Substitutions in an antibody Fv directed at an adenylate-forming enzyme

The target is a class I adenylate-forming enzyme family protein from Pseudomonadota, possibly a single domain of it. The antibody's site spans strand edges, neighbouring loops and the final helix. All structures and effects described here come from prediction, and none from binding measurements.

Target sequence: MDANGLLHLRDRTSDMIISGGYNVYPREVEDALITHPAVLEVAVVGLPDDKWVEAVTAVVVLRAGQAATDVELIAHVAAGIASYKKPHRIVFAEAIPKTAVGKLDRKRLKAQLLV

Starting Fv: VH: QVQLTESGPGLVAPSQSLSITCTVSGFSLTNSVIHWVRQPPGKGLEWLVVIFPKGSTGYNSALKSRLSISKDNSKSQVFLKMNSLQTDDTAMYYCARKRFDSYWGQGTTLTVSS VL: DIELTQSPATLSVTPGDSVSLSCRASQSVSFNLHWYQQKSHESPRLLIKYTSQLQSGIPSRFSGSGSGTDFTLSINSVETEDFGMYFCQQTYNLPLTFGGGTKLEIK

Predicted starting complex, target first:
Amino acid sequence: MDANGLLHLRDRTSDMIISGGYNVYPREVEDALITHPAVLEVAVVGLPDDKWVEAVTAVVVLRAGQAATDVELIAHVAAGIASYKKPHRIVFAEAIPKTAVGKLDRKRLKAQLLV
Amino acid sequence: QVQLTESGPGLVAPSQSLSITCTVSGFSLTNSVIHWVRQPPGKGLEWLVVIFPKGSTGYNSALKSRLSISKDNSKSQVFLKMNSLQTDDTAMYYCARKRFDSYWGQGTTLTVSS
Amino acid sequence: DIELTQSPATLSVTPGDSVSLSCRASQSVSFNLHWYQQKSHESPRLLIKYTSQLQSGIPSRFSGSGSGTDFTLSINSVETEDFGMYFCQQTYNLPLTFGGGTKLEIK
């Protein structure tokens, strides 16, 4: 079955998130999160939000046997780069979708989070 | 405050067509994903269709030939249309906005009977 | 289509019991599995999103776990307001699908 409904939304050309009037780049937030010792993989997307226009949302895969709370990870980003760039939400996942060449598939992930 | 409200005809004869309206308030349809879900009396939930902010749609394949969804962003309304109604289309019909939060209307009952 | 099978169909308990409700998917839905509660004559209410995230306003006695094809909703110390229907839903692929439900009822 063609899942084309999950791919209706398009990322902006730069993948930039406009959250609460600020420009937030997913890669900067991802780079901050990956420095946390419990984080194996992360992908950051902007999702429509009533408060922020777009909420900065991080999907995180933890390393086996490791633990971290969403509060801890959000604080980690805020301390490392800037408070307005911190994720509004953390979603913990067992895996993040990959493209055919093995890179994180932010577009597919965003589509799955929207429905 | 986010609110969704369904309205429809209540009782419809077999073979006729249905139009149900979802009126929303407290948010804009221009950045919202809206679903229709139905529930036959005493039974489970069946997803019908989704409409995305820019108007693209996804349908339950079993019902696709009889369903259409559209919206009017300026009136804050989403429309579900279904043709060739049969008695097993009798159900409660809900519209919902689903993200990290989930808002459902109260539902509107459709009865298909002679 | 991804089929979600919930078990048991009915679960009869006394308030204060702890229970687990099962949802099994016909193929992996990754973490994209959600739980709803529906009381008589009400709209569905989201309890748990993305396997384990508690929805705002939902009591902490509810929790979710699992991955891939096997998911569990747990209720620690069932309260009288918890009786009703529970449905799982997947949002991994279209068409979106719900499980057949588990009825939680007073013993």

Numbering is sequential along each chain, and antibody residues are marked heavy-chain or light-chain. Initially, heavy-chain CDR-H3 meets target Pro48, Asp50, Arg89 and Val91, the light chain covers target Val91 to Leu113, and both chains surround target Val115. Each variant is built on, and compared with, the best design so far, called the incumbent.

1. With heavy-chain H35Y (CDR-H1) and F52L (CDR-H2) and light-chain L96Y (CDR-L3), predicted affinity falls. All three original residues touch target Val115. Heavy-chain Tyr35 instead hydrogen-bonds to its backbone, heavy-chain Leu52 turns to target Leu7, and light-chain Tyr96 keeps the contact. Light-chain Tyr92 loses its backbone hydrogen bond to target Gln112. The tyrosines may crowd Val115, but no substitution is isolated.

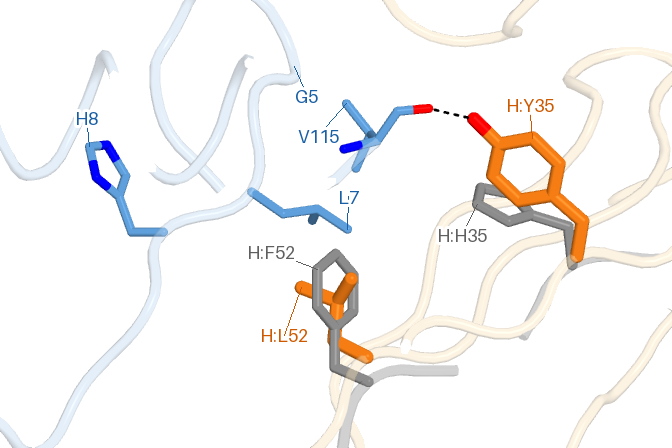
Heavy-chain F52L and H35Y near target Leu7 and Val115, with old side chains gray, new ones orange and target residues blue. Here and below, any dashes link polar atoms that lie close in one sampled model; the description keeps to bonds found in a majority of the models.

2. Heavy-chain F100I, in CDR-H3, is predicted to impair binding. The phenylalanine lies against target Arg89 and Val91, whereas isoleucine touches Arg89 and Leu47. A flat ring apparently covers this strand surface better than a shorter, branched side chain.

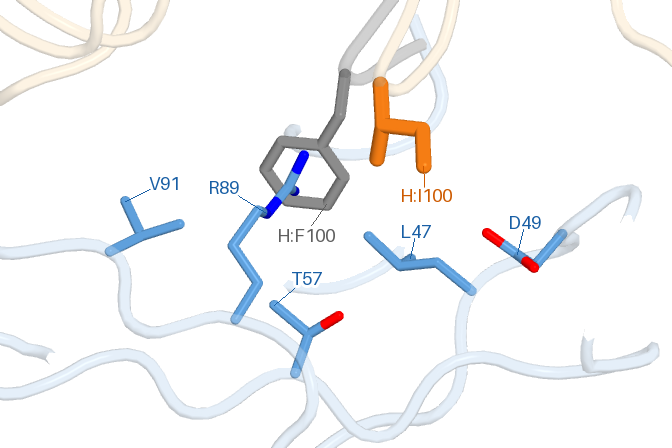
Heavy-chain F100I with target Leu47, Arg89 and Val91.

3. On substituting heavy-chain F52W, predicted affinity decreases sharply. Phenylalanine rests against target Val115, but tryptophan only grazes it and Leu114. Heavy-chain Arg99 also leaves target Pro48, light-chain Leu96 leaves Val115, and light-chain Tyr92 loses its bond to Gln112, suggesting that the larger ring unseats the interface.

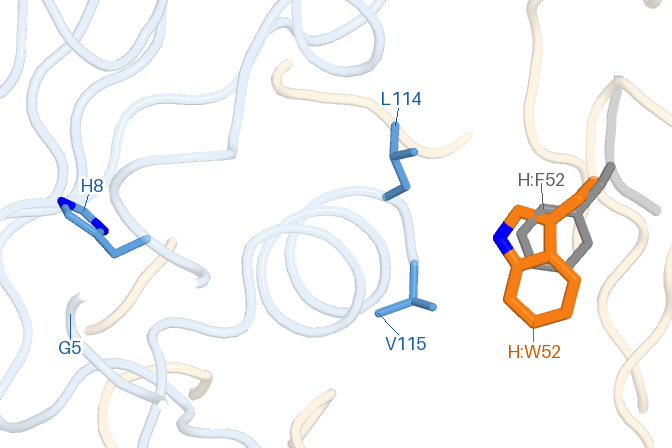
Heavy-chain F52W beside target Leu114 and Val115.

4. Light-chain Y92F, in CDR-L3, leaves predicted affinity essentially unchanged. Either ring lies against target Gln112, and the hydrogen bond to that residue comes from the antibody backbone, so the hydroxyl seems dispensable. The starting design remains the incumbent.

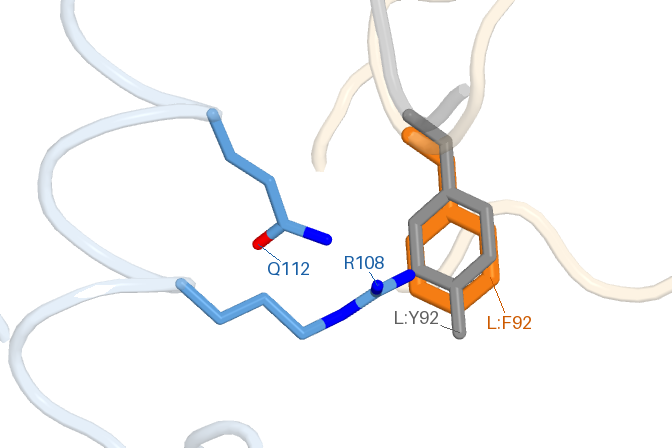
Light-chain Y92F with target Arg108 and Gln112.

5. When heavy-chain N31D (CDR-H1) accompanies heavy-chain F52L, predicted affinity rises. Position 31 only brushes target Pro48 with either side chain, while position 52 exchanges target Val115 for Leu7. The leucine pairing is a plausible cause, although F52L also appears in the weaker variant 1 and is never tested alone. Both substitutions are carried forward.

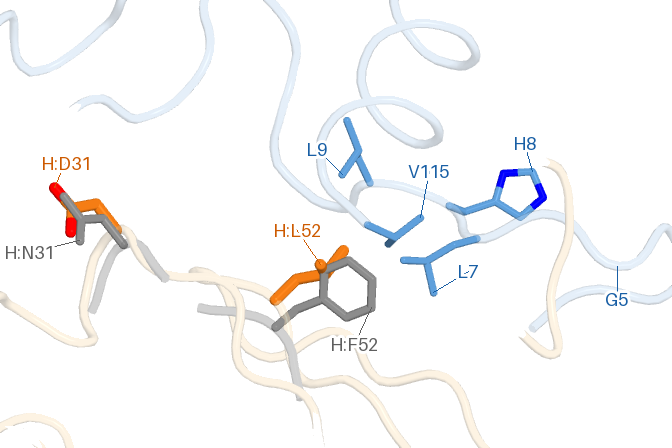
Heavy-chain F52L and N31D, with target Leu7, Leu9 and Val115.

6. Heavy-chain H35Y and T57Y (CDR-H2), together with light-chain Y92F, are predicted to impair binding. The incumbent's heavy-chain His35 both touches target Val115 and hydrogen-bonds to its backbone; tyrosine keeps only the bond. Heavy-chain position 57 gives up faint contact with target Met1 and Leu7, and light-chain Gln53 slips off Val91. Light-chain Phe92 preserves its contacts and was neutral earlier, so suspicion falls on the heavy-chain pair.

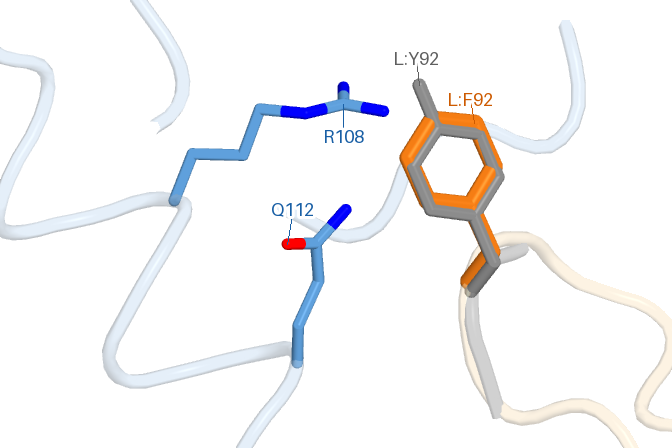
Light-chain Y92F alongside target Arg108 and Gln112.

7. With light-chain T91K and L94F, both in CDR-L3, predicted affinity falls steeply. The lysine retains threonine's contact with target Val115 and adds a hydrogen bond to its backbone, while the phenylalanine trades target Met1 and Leu7 for Leu6, Leu9 and Val115. However, heavy-chain Phe100 and light-chain Phe31 both leave target Val91, the latter gaining Phe92, and the backbone bond to target Gln112 disappears. Added bulk near Val115 may displace more valuable contacts.

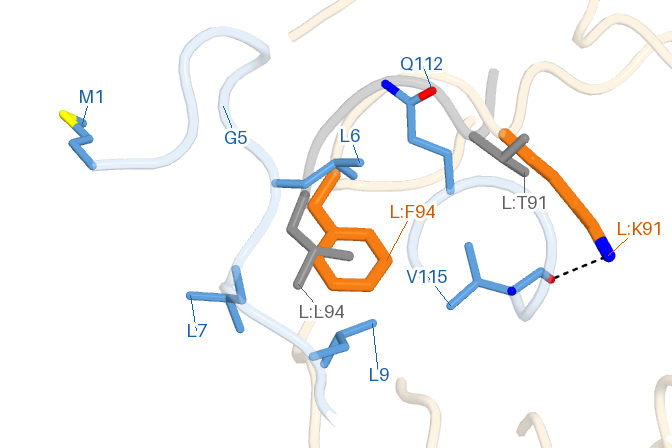
Light-chain L94F and T91K among target Leu6, Leu9, Gln112 and Val115.

8. Combining heavy-chain F100D with light-chain F31I (CDR-L1) is predicted to impair binding severely. The aspartate forms a salt bridge with target Arg89 but abandons Val91. The isoleucine retains only target Ala93 from a patch that included Val91, Leu109 and Leu113. Light-chain Tyr50 and Gln53 also leave Val91, Gln53 loses its bond to the target Ile90 backbone, and light-chain Lys49 approaches the like-charged Arg89. A salt bridge seems poor compensation for uncovering this hydrophobic surface.

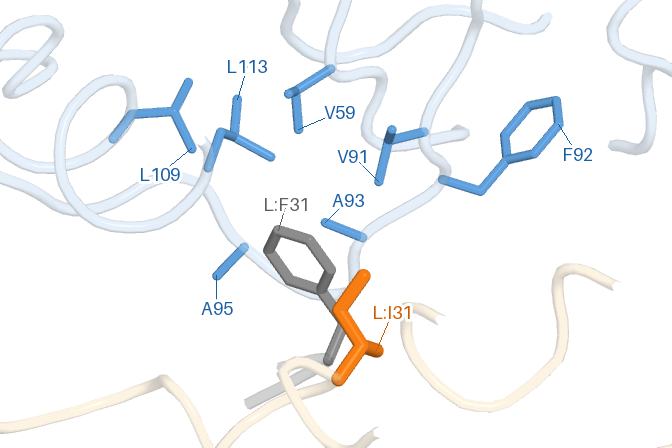
Light-chain F31I facing target Val91, Ala93, Leu109 and Leu113.

9. For heavy-chain D101R (CDR-H3) with light-chain F31Q, predicted affinity decreases greatly. The arginine might have relieved repulsion between the original aspartate and target Asp50, while glutamine puts a polar group where phenylalanine covered the Val91 patch. The model cannot place this antibody reliably, so new contacts cannot be read, nor blame divided.

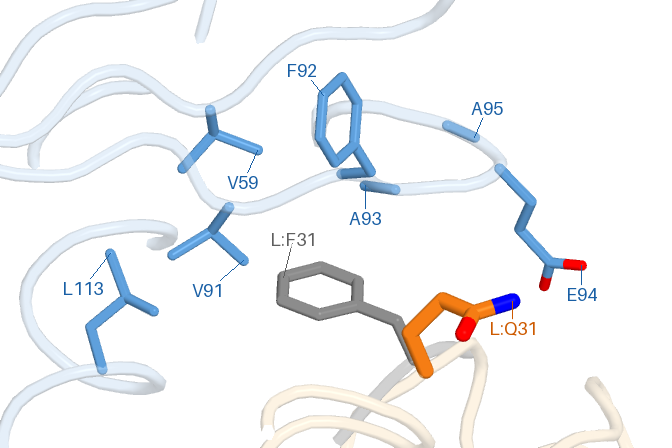
Light-chain F31Q, overlaid on the earlier pose, with target Val91, Ala93 and Leu113.

10. Light-chain N32F, in CDR-L1, is predicted to improve binding. Asparagine scarcely reaches target Gln112, whereas phenylalanine lies against both Gln112 and Leu113, probably filling space beside the helix. Light-chain Tyr92 gains a hydrogen bond to target Arg108, and heavy-chain Leu52 and light-chain Leu94 reach target Leu9 and Leu6 respectively, although heavy-chain Val33 leaves Leu114. This variant becomes the incumbent.

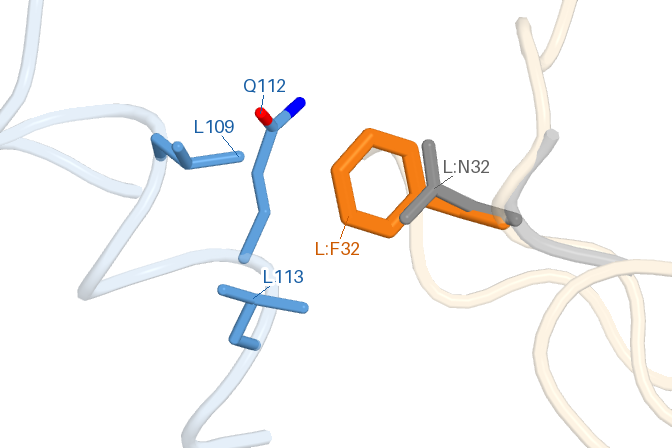
Light-chain N32F with target Leu109, Gln112 and Leu113.

11. With heavy-chain D31R, K54E (CDR-H2) and R99S (CDR-H3), predicted affinity increases. The pose shifts, and heavy-chain Arg31 lies along target Asp49 and Val53 and hydrogen-bonds to the Asp50 backbone, where aspartate merely brushed Pro48. Neither other new residue holds a contact, so the salt bridge from heavy-chain Arg99 to Asp50 is lost, and heavy-chain Pro53 takes over at Pro48. Heavy-chain Asp101 no longer sits near Asp50, while light-chain Tyr50 loses a bond to the target Leu113 backbone. Arginine plausibly suits this acidic loop, but credit is shared, and all three substitutions are retained.

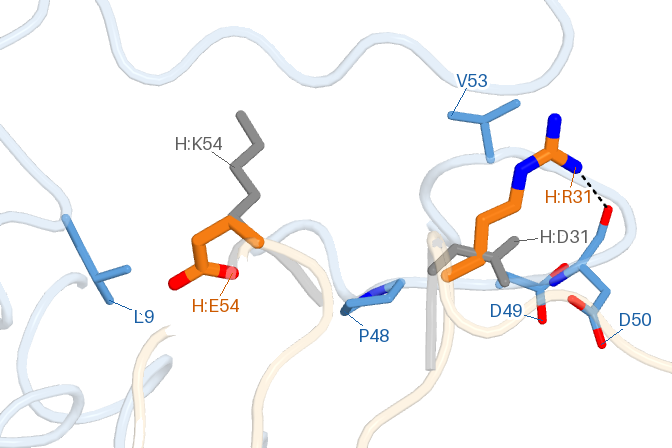
Heavy-chain D31R and K54E, with the old binder overlaid on the new pose, and target Asp49, Asp50 and Val53.

12. After light-chain F32L, predicted affinity is about level. Leucine keeps target Gln112 but not Leu113, which light-chain Phe31 now touches, and heavy-chain Lys98 gains a bond to the target Val115 backbone. These adjustments may offset the smaller side chain. The incumbent keeps phenylalanine.

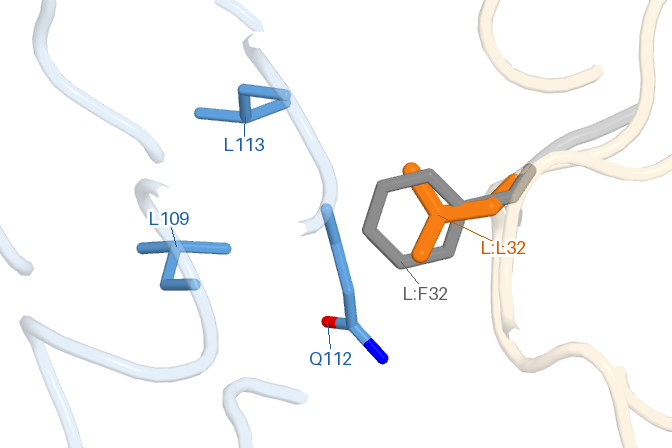
Light-chain F32L near target Gln112 and Leu113.

13. Under heavy-chain P53I (CDR-H2) and light-chain F32Y, predicted affinity falls. Isoleucine preserves proline's contact with target Pro48, while tyrosine adds a hydrogen bond to target Gln112 and loses Leu113. Since leucine tolerates that loss, the cause may be the hydroxyl or the altered heavy-chain loop; the contacts do not decide.

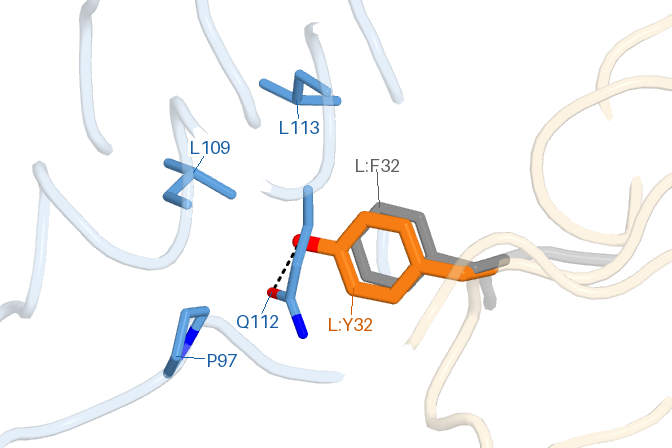
Light-chain F32Y with target Leu109, Gln112 and Leu113.

14. Heavy-chain P53T and S56L, both in CDR-H2, make little difference to predicted affinity. Threonine still meets target Pro48, and leucine reaches target Leu9 where serine had no lasting contact. Either both matter little or their effects cancel, and neither is kept.

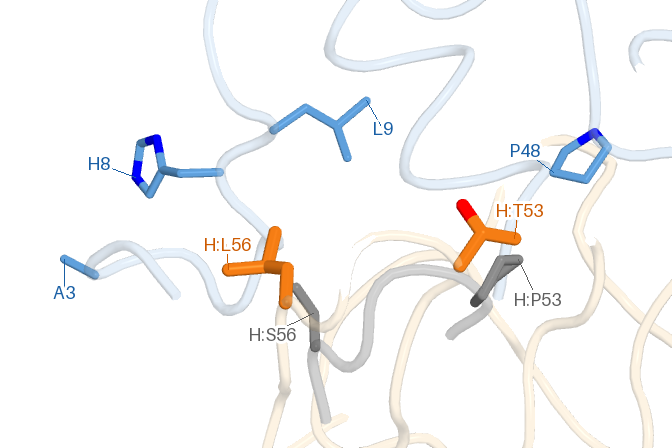
Heavy-chain S56L and P53T with target Leu9 and Pro48.

15. With heavy-chain S28I, in CDR-H1, predicted affinity holds steady. The antibody backbone bonds to target Asp50 in either case, and isoleucine adds side-chain contact. Heavy-chain Arg31 and light-chain Tyr50 gain bonds to the target Asp49 and Leu113 backbones respectively; why these additions bring no benefit is unclear. Serine stays.

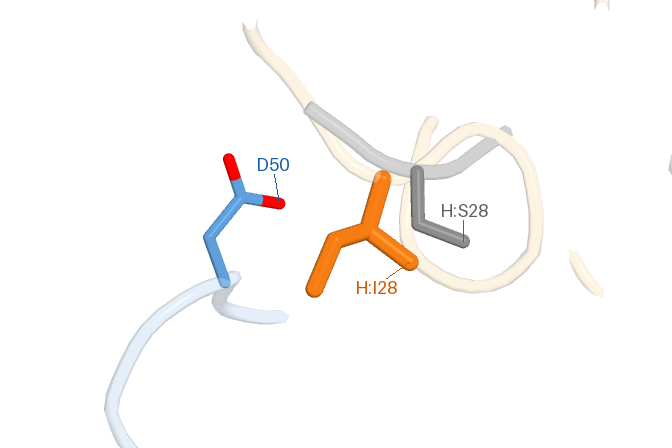
Heavy-chain S28I beside target Asp50.

The best design is variant 11, which differs from the start by heavy-chain N31R, F52L, K54E and R99S and light-chain N32F. Its interface is modelled confidently, and its predicted affinity is far higher than that of the starting Fv.

Final Fv: VH: QVQLTESGPGLVAPSQSLSITCTVSGFSLTRSVIHWVRQPPGKGLEWLVVILPEGSTGYNSALKSRLSISKDNSKSQVFLKMNSLQTDDTAMYYCARKSFDSYWGQGTTLTVSS VL: DIELTQSPATLSVTPGDSVSLSCRASQSVSFFLHWYQQKSHESPRLLIKYTSQLQSGIPSRFSGSGSGTDFTLSINSVETEDFGMYFCQQTYNLPLTFGGGTKLEIK

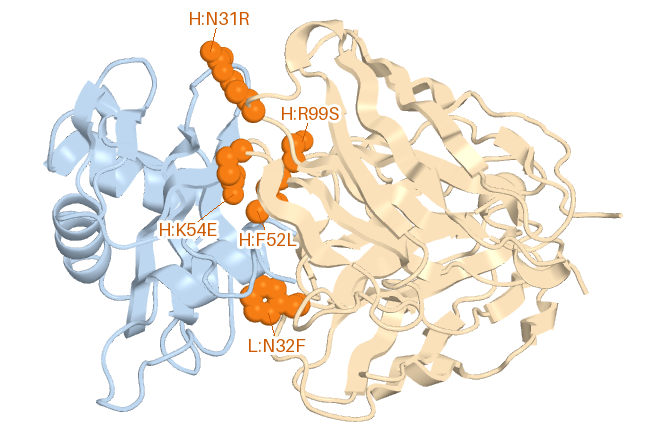
The final complex, with the target pale blue, the binder pale orange and side chains differing from the start as orange spheres.

The predictions favor aromatic cover of the target surface around Arg89, Val91, Ala93 and Leu113, supplied by heavy-chain Phe100 and light-chain Phe31 and Tyr50. Beside target Gln112, they favor a substantial nonpolar residue at light-chain position 32, phenylalanine or leucine, with either tested ring at light-chain position 92. The acidic loop at target Asp49 and Asp50 is met by heavy-chain Arg31 and Arg97, although the advantage of Arg31 is never isolated. Around target Val115, the predictions favor keeping heavy-chain His35 and light-chain Thr91 and Leu96, with leucine nearby at heavy-chain position 52. They disfavor extra bulk around Val115 and the replacement of the phenylalanines on the strand surface by smaller or polar residues, even where a new hydrogen bond or salt bridge results.